Interviewer: The target is a DUF3846 domain-containing protein from Micrococcaceae.

Target sequence: MDTTKYTALIIPDDDAEAVRVERLEYNPEVLEGLVCGVLEDVIRGDWCVYLNAEGHYANHPVNARAARLMQECGVDDVVVPRGTAVFLGRGRNWGSAADVPEHLIRRAEQLFGGSGMAA

Starting minibinder sequence: PPPSEEEQQAYQALVLAKTHEFVREGRSEAELEAYVRELLKDNPEAEAFFMERARRYRARFLARQ

Predicted complex (target, then binder):
């Protein structure tokens, strides 16, 4: 049985790693592998960000690029992303996903360039 | 239908905090499951989602001890 894949925007916390767009299976093991831990999701309208739920306790570095994108594309709040951030669209049911909205991808390209090298 | 953003954020924060607390206190998986079941007894879809999340949190937090 094929598992549905969704387009995700991935912003590593290491500025040396490029921002990238990937097709992902929406399951806990895949996402936990990307954020290197168990998941916390931050909901912003029709999209959300998946983060390492232990980032605060593990003193992970702030993800400045993810923070910038969230500020420019979302509602102001006090959540500060730490570690690698995975952006997806919000699904119609509890625990479901959708493709990340295109406007996030476009804004990330504008802010960080397709290369990610100048970010 | 999906919950409001505020409701989902609140349950996420509560389940994470309670799972960490239960592990610190040495409480069983059955006790954690009972807590989640009672917390979300009126919302079976949310209960199922957060039950899985709580189990994964517990497993991870125990492995780190």

Designer: All structures and binding effects here are computed, not measured.

Interviewer: The first design makes S4W and R56I in the binder. Ser4 grazes target Arg90, while Arg56 rests on target Pro28 and forms a salt bridge with Glu32. What happens?

Designer: It ranks far lower than the start. No reliable pose emerges, so there are no new contacts to read. Losing the salt bridge may matter, but neither replacement is isolated.

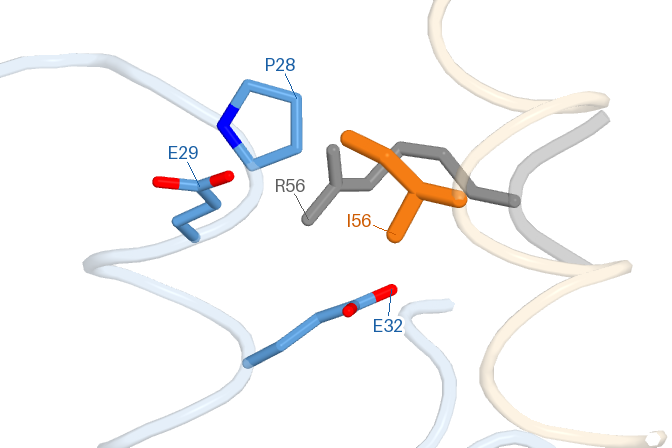
R56I near target Pro28, Glu29 and Glu32, with the old side chain gray, the new one orange and target residues blue. Here and below, any dashes link polar atoms that lie close in one sampled model; the text counts only contacts that most of the models share.

Interviewer: What about Q9H and R60H? Gln9 touches target Val42 and hydrogen-bonds to the Ile43 backbone; Arg60 touches target Val38 and pairs with Glu54.

Designer: Predicted affinity is higher, making this the incumbent. His9 keeps the backbone bond and leans on target Ile43, while His60 stays against target Val38 and hydrogen-bonds to Glu54. Binder Gln12 gains a bond to the target's Asp41 backbone. Compact polar rings may fit better, though the credit can't be divided.

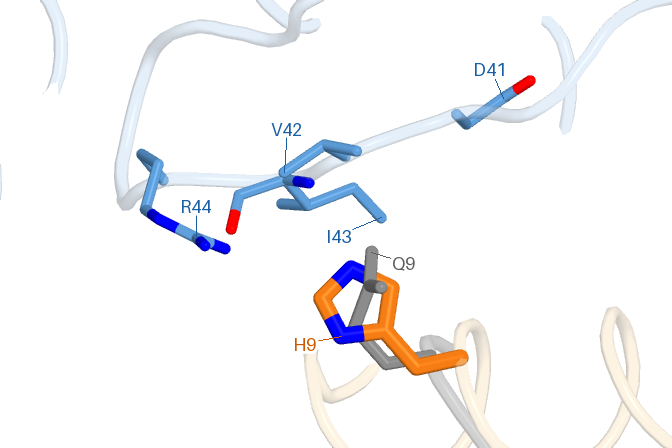
Q9H with target Asp41, Val42, Ile43 and Arg44.

Interviewer: And P2T with R56K? Pro2 brushes the target's Arg90 to Arg92 stretch; Arg56 contacts target Pro28 and Glu32.

Designer: That design ranks far below the incumbent and can't be placed confidently. Lysine preserves the charge, so arginine's reach or shape may matter, but P2T could also contribute.

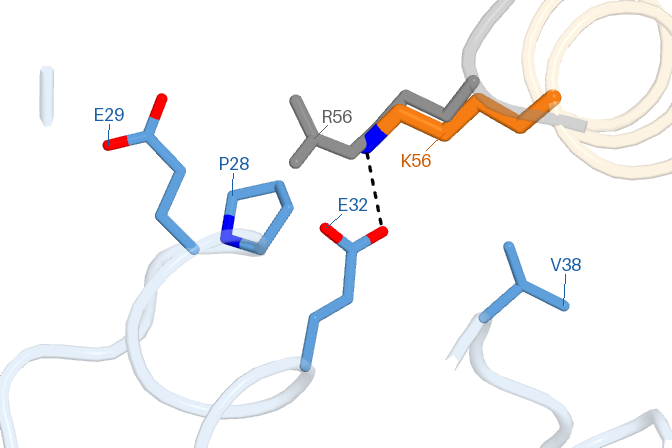
R56K with target Pro28, Glu29, Glu32 and Val38.

Interviewer: Next come Q8Y and N43H. Gln8 hydrogen-bonds to target Asp41 and touches Ile43 and Trp94; binder Asn43 hardly reaches that tryptophan.

Designer: The pair is predicted to boost binding and is carried forward. Tyr8 keeps the hydrogen bond and lies against target Asp41, Ile43 and Trp94, while binder His43 makes no lasting contact. The tyrosine ring plausibly adds packing, though its effect isn't isolated.

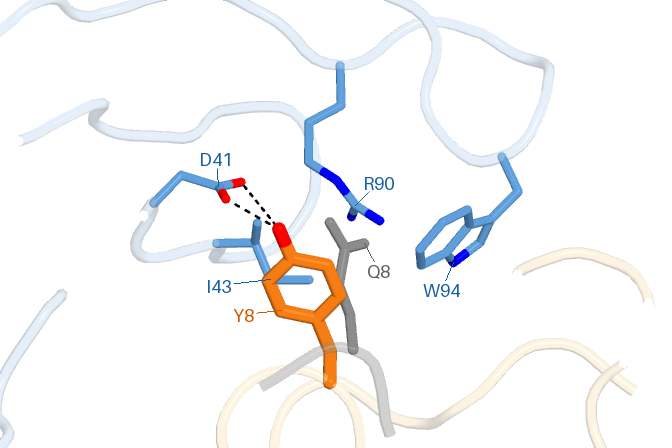
Q8Y with target Asp41, Ile43, Arg90 and Trp94.

Interviewer: What does A46G do? Ala46 sits against target Trp94.

Designer: Predicted affinity is about unchanged, and the incumbent stays. Gly46 scarcely touches the tryptophan, but binder Tyr11, His43 and Glu45 now meet it, perhaps compensating.

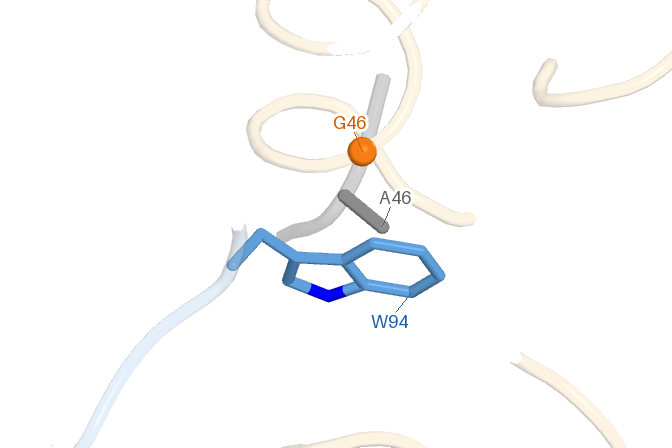
A46G beside target Trp94.

Interviewer: And E45I? Glu45 only skims target Trp94 in the incumbent.

Designer: This design is predicted to bind more tightly and becomes the incumbent. Ile45 nestles against the tryptophan, whose broad ring probably suits a hydrophobic neighbor better than a carboxylate.

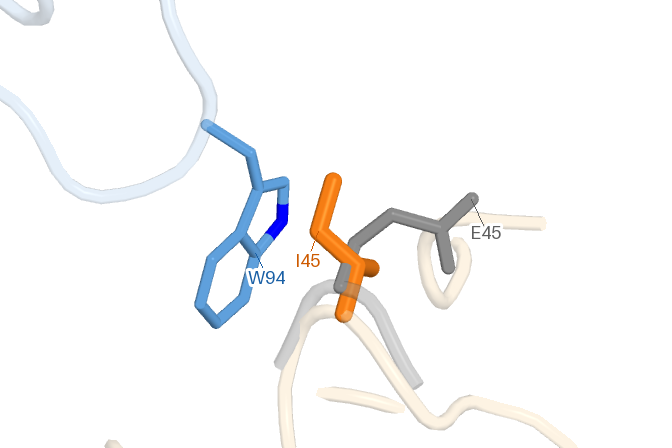
E45I beside target Trp94.

Interviewer: How about E5Y and Y57V? Glu5 touches target Ile43 and Arg44 and hydrogen-bonds to the Gly45 backbone. Binder Tyr57 touches target Val38 and Ala53 and bonds to the Leu39 backbone.

Designer: Predicted affinity is far lower. Tyr5 touches target Ile43 and bonds to Arg90, while Val57 retains only target Val38. Both backbone bonds disappear, which may explain the drop.

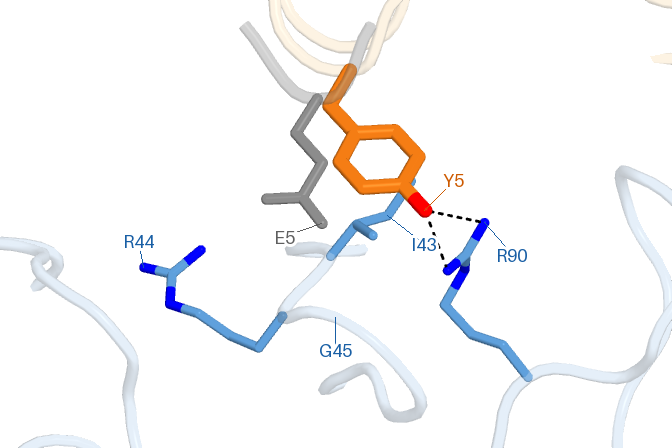
E5Y with target Ile43, Arg44, Gly45 and Arg90.

Interviewer: Then E52F and R56L? Glu52 grazes target Pro28. Arg56 rests on that proline and now pairs with both target Glu29 and Glu32.

Designer: Together they are predicted to diminish binding greatly. Both new residues touch target Pro28, and Leu56 also meets target Glu32, but this packing apparently can't replace the salt bridges.

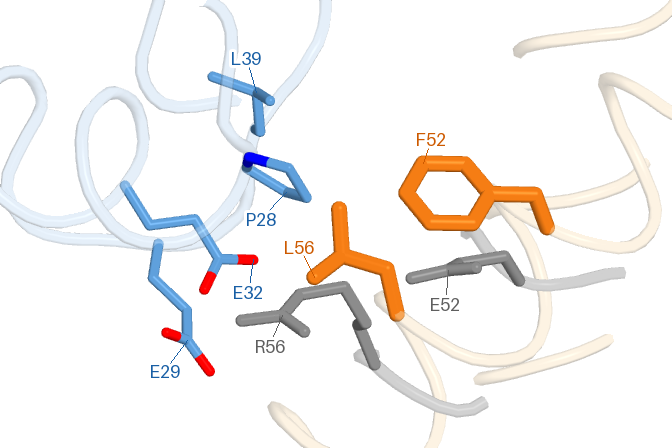
R56L and E52F with target Pro28, Glu29, Glu32 and Leu39.

Interviewer: What of Q12K? Gln12 lies against target Glu40 and hydrogen-bonds to the Asp41 backbone.

Designer: It ranks far lower. Lys12 keeps the backbone bond and gains a salt bridge to target Glu40, while binder Arg53 loses touch with target Leu39. Those contacts don't explain so large a drop.

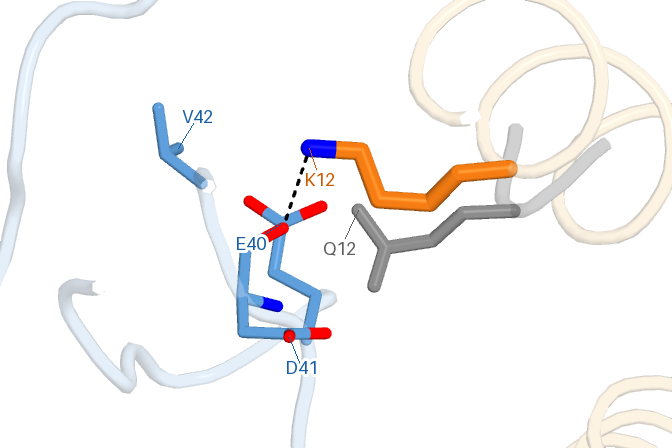
Q12K with target Glu40, Asp41 and Val42.

Interviewer: And R56V alone, replacing the arginine that meets target Pro28, Glu29 and Glu32?

Designer: The design is predicted to bind much more weakly. Val56 keeps only the proline contact, and binder Leu16 and Tyr57 slip off target Ala53. This isolates position 56 and suggests that the acidic patch needs arginine's long, charged side chain.

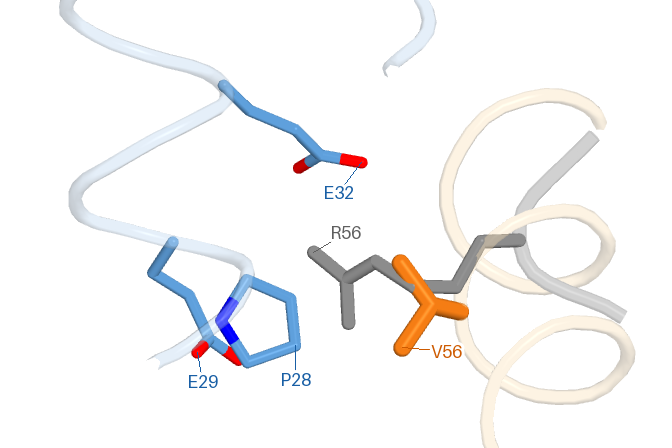
R56V with target Pro28, Glu29 and Glu32.

Interviewer: Next are H60I and R64H. His60 touches target Val38 and hydrogen-bonds to Glu54, which also forms a salt bridge with binder Arg64.

Designer: Predicted affinity is much lower. Ile60 still meets target Val38, but His64 has no stable partner. Losing both polar links to target Glu54 is a likely cause.

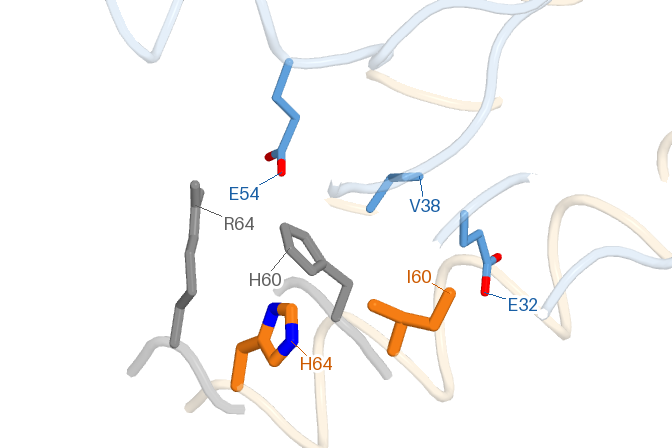
H60I and R64H with target Glu32, Val38 and Glu54.

Interviewer: What about P2L and P3L? Both prolines lean on target Trp94.

Designer: The design ranks lower. Leu3 maintains that contact, while Leu2 nearly loses it. The rigid prolines may help hold the binder's opening loop in place.

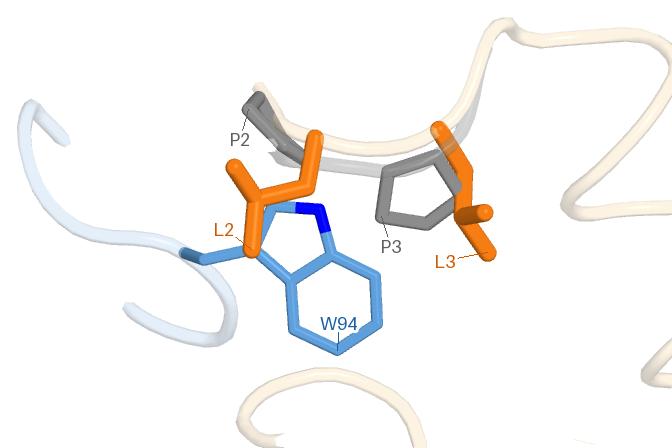
P3L and P2L beside target Trp94.

Interviewer: And P3K with A46F? Pro3 and Ala46 both contact target Trp94.

Designer: These are predicted to diminish binding. Phe46 touches the tryptophan, but Lys3 and binder Pro2 lose their hold on it. A looser loop or crowding by phenylalanine could be responsible.

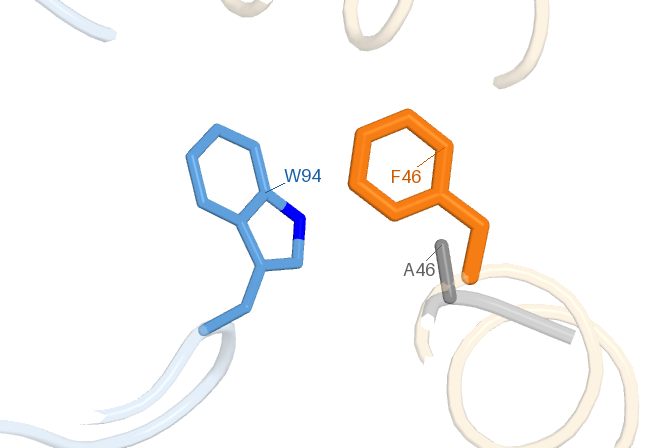
A46F beside target Trp94.

Interviewer: How do Y8Q and R53A fare? Tyr8 bonds to target Asp41 and touches Ile43 and Trp94; Arg53 pairs with the same aspartate and touches target Leu39.

Designer: They rank far lower, with no dependable pose. Earlier designs dock with Gln8, so I suspect the lost Arg53 salt bridge, although R53A never appears alone.

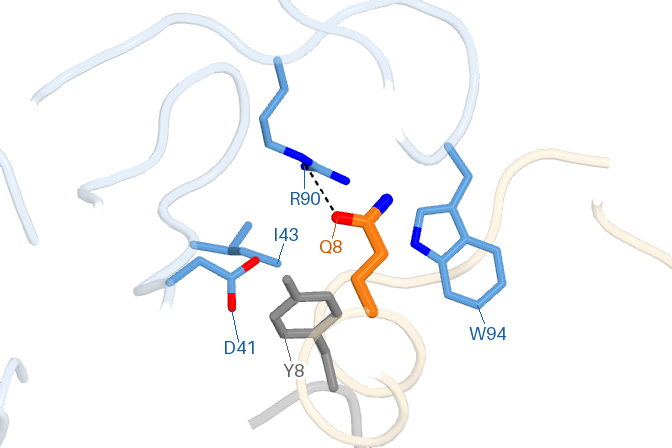
Y8Q with target Asp41, Ile43, Arg90 and Trp94.

Interviewer: Then Y8R and L16V? Tyr8 has those same partners, and Leu16 rests on target Ala53.

Designer: This design is predicted to bind far more weakly. Arg8 forms a salt bridge with target Asp41 and still touches Ile43 and Trp94, while Val16 hardly reaches target Ala53. The new charge pair may not make up for the lost ring, the shorter side chain at 16, or both.

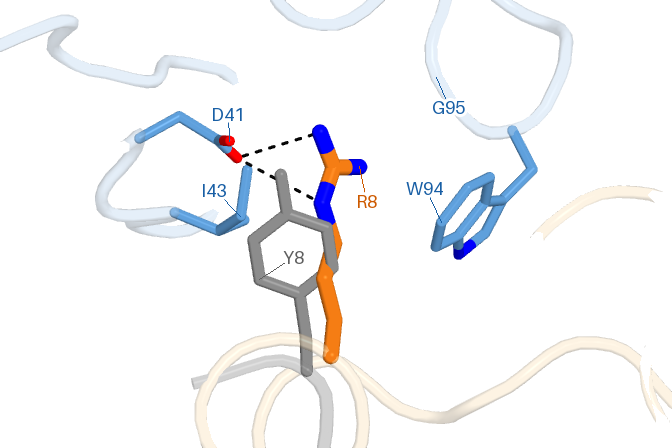
Y8R with target Asp41, Ile43, Trp94 and Gly95.

Interviewer: What does P3W do by itself, where Pro3 meets target Trp94?

Designer: Predicted affinity is lower. Trp3 keeps that contact, and several others appear elsewhere, though binder Tyr57 leaves target Ala53. The contacts give no clear explanation; proline's backbone constraint may matter more than bulk.

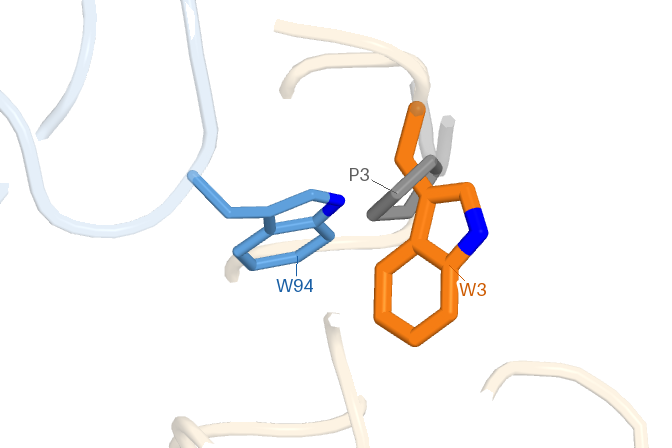
P3W beside target Trp94.

Interviewer: And P3F with R56Y? Pro3 touches target Trp94; Arg56 meets target Pro28 and pairs with Glu29 and Glu32.

Designer: The combination ranks far lower. Phe3 has no persistent contact. Tyr56 touches target Val38 and hydrogen-bonds to Glu32 and the Leu39 backbone, but neutral bonds may be poor substitutes for salt bridges. Losing the proline could add to the cost.

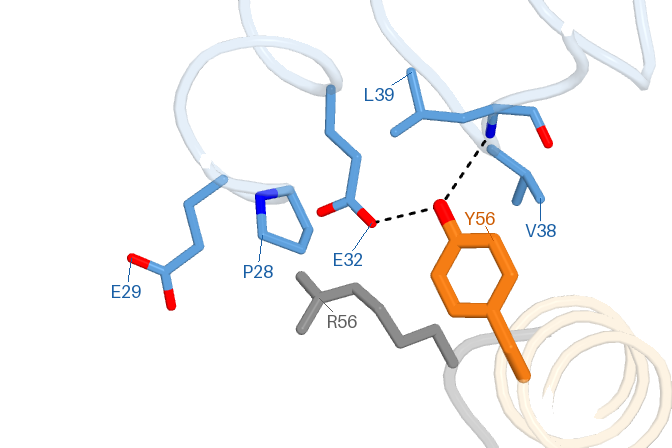
R56Y with target Pro28, Glu29, Glu32, Val38 and Leu39.

Interviewer: How about Q12T and R64K? Gln12 touches target Glu40 and bonds to the Asp41 backbone; Arg64 pairs with target Glu54.

Designer: That design is predicted to bind more weakly. Lys64 preserves the salt bridge, and Thr12 still touches target Glu40 but loses the backbone bond. Threonine may be too short, though either replacement could contribute.

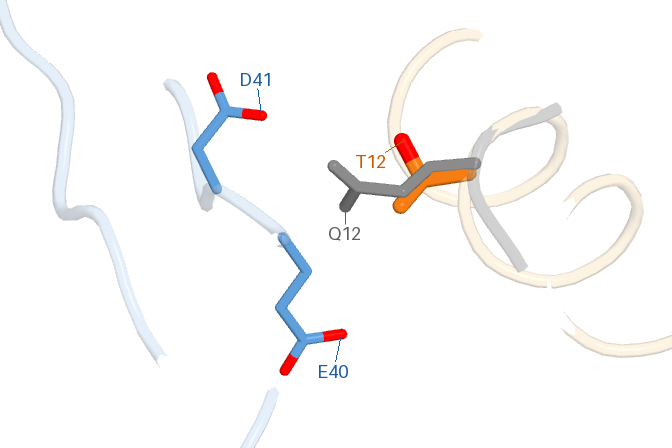
Q12T with target Glu40 and Asp41.

Interviewer: What happens with A46M and H60Y? Ala46 touches target Trp94; His60 touches target Val38 and bonds to Glu54.

Designer: They are predicted to diminish binding sharply. Tyr60 keeps the histidine's partners and adds target Gly37. Met46 only brushes target Trp94, and binder Pro2 loses it. Extra bulk at either site may disturb the fit.

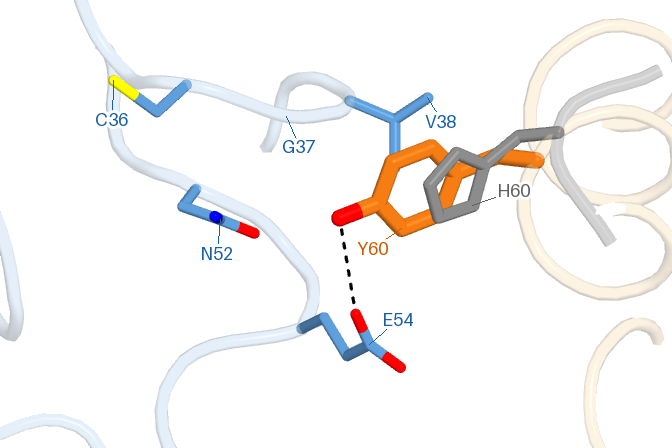
H60Y with target Cys36, Gly37, Val38, Asn52 and Glu54.

Interviewer: Which design is best overall?

Designer: The incumbent carrying Q8Y, Q9H, N43H, E45I and R60H. It ranks far higher than the start, and its interface is confidently predicted.

Final sequence: PPPSEEEYHAYQALVLAKTHEFVREGRSEAELEAYVRELLKDHPIAEAFFMERARRYRAHFLARQ

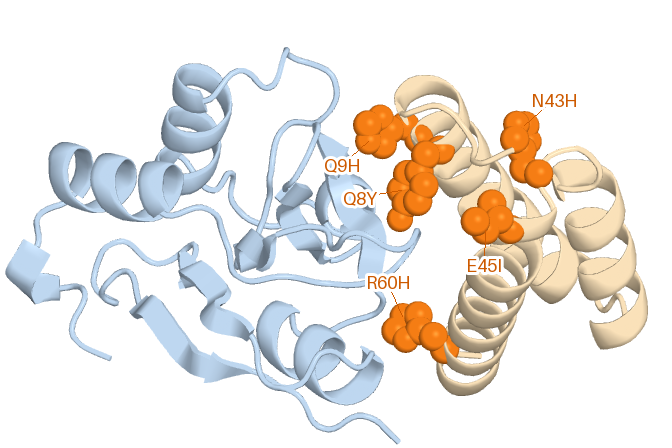
The final complex, with the target pale blue, the binder pale orange and side chains that differ from the start as orange spheres.

Interviewer: So what does this target want from a binder?

Designer: The predictions favor side chains that hydrogen-bond to the target's backbone from Leu39 to Gly45, supplied here by binder Glu5, His9, Gln12 and Tyr57. Binder Tyr8 adds an aromatic ring and a bond to target Asp41, while binder Leu16 reaches target Ala53.

They also favor particular partners for the target's acids. Binder Arg56 at target Glu29 and Glu32 has the clearest support. Binder Arg53 at target Asp41, and binder His60 and Arg64 at target Glu54, are supported only by paired replacements. Around target Trp94, the preference is for the binder's hydrophobic Ile45, with Phe49 alongside, a small residue at 46 and prolines at 2 and 3.

The predictions argue against replacing Arg56, giving up backbone hydrogen bonds or exchanging Pro3 for something bulkier. They also caution against trusting a new salt bridge: the designs with Lys12 and Arg8 each gain one and still rank far lower.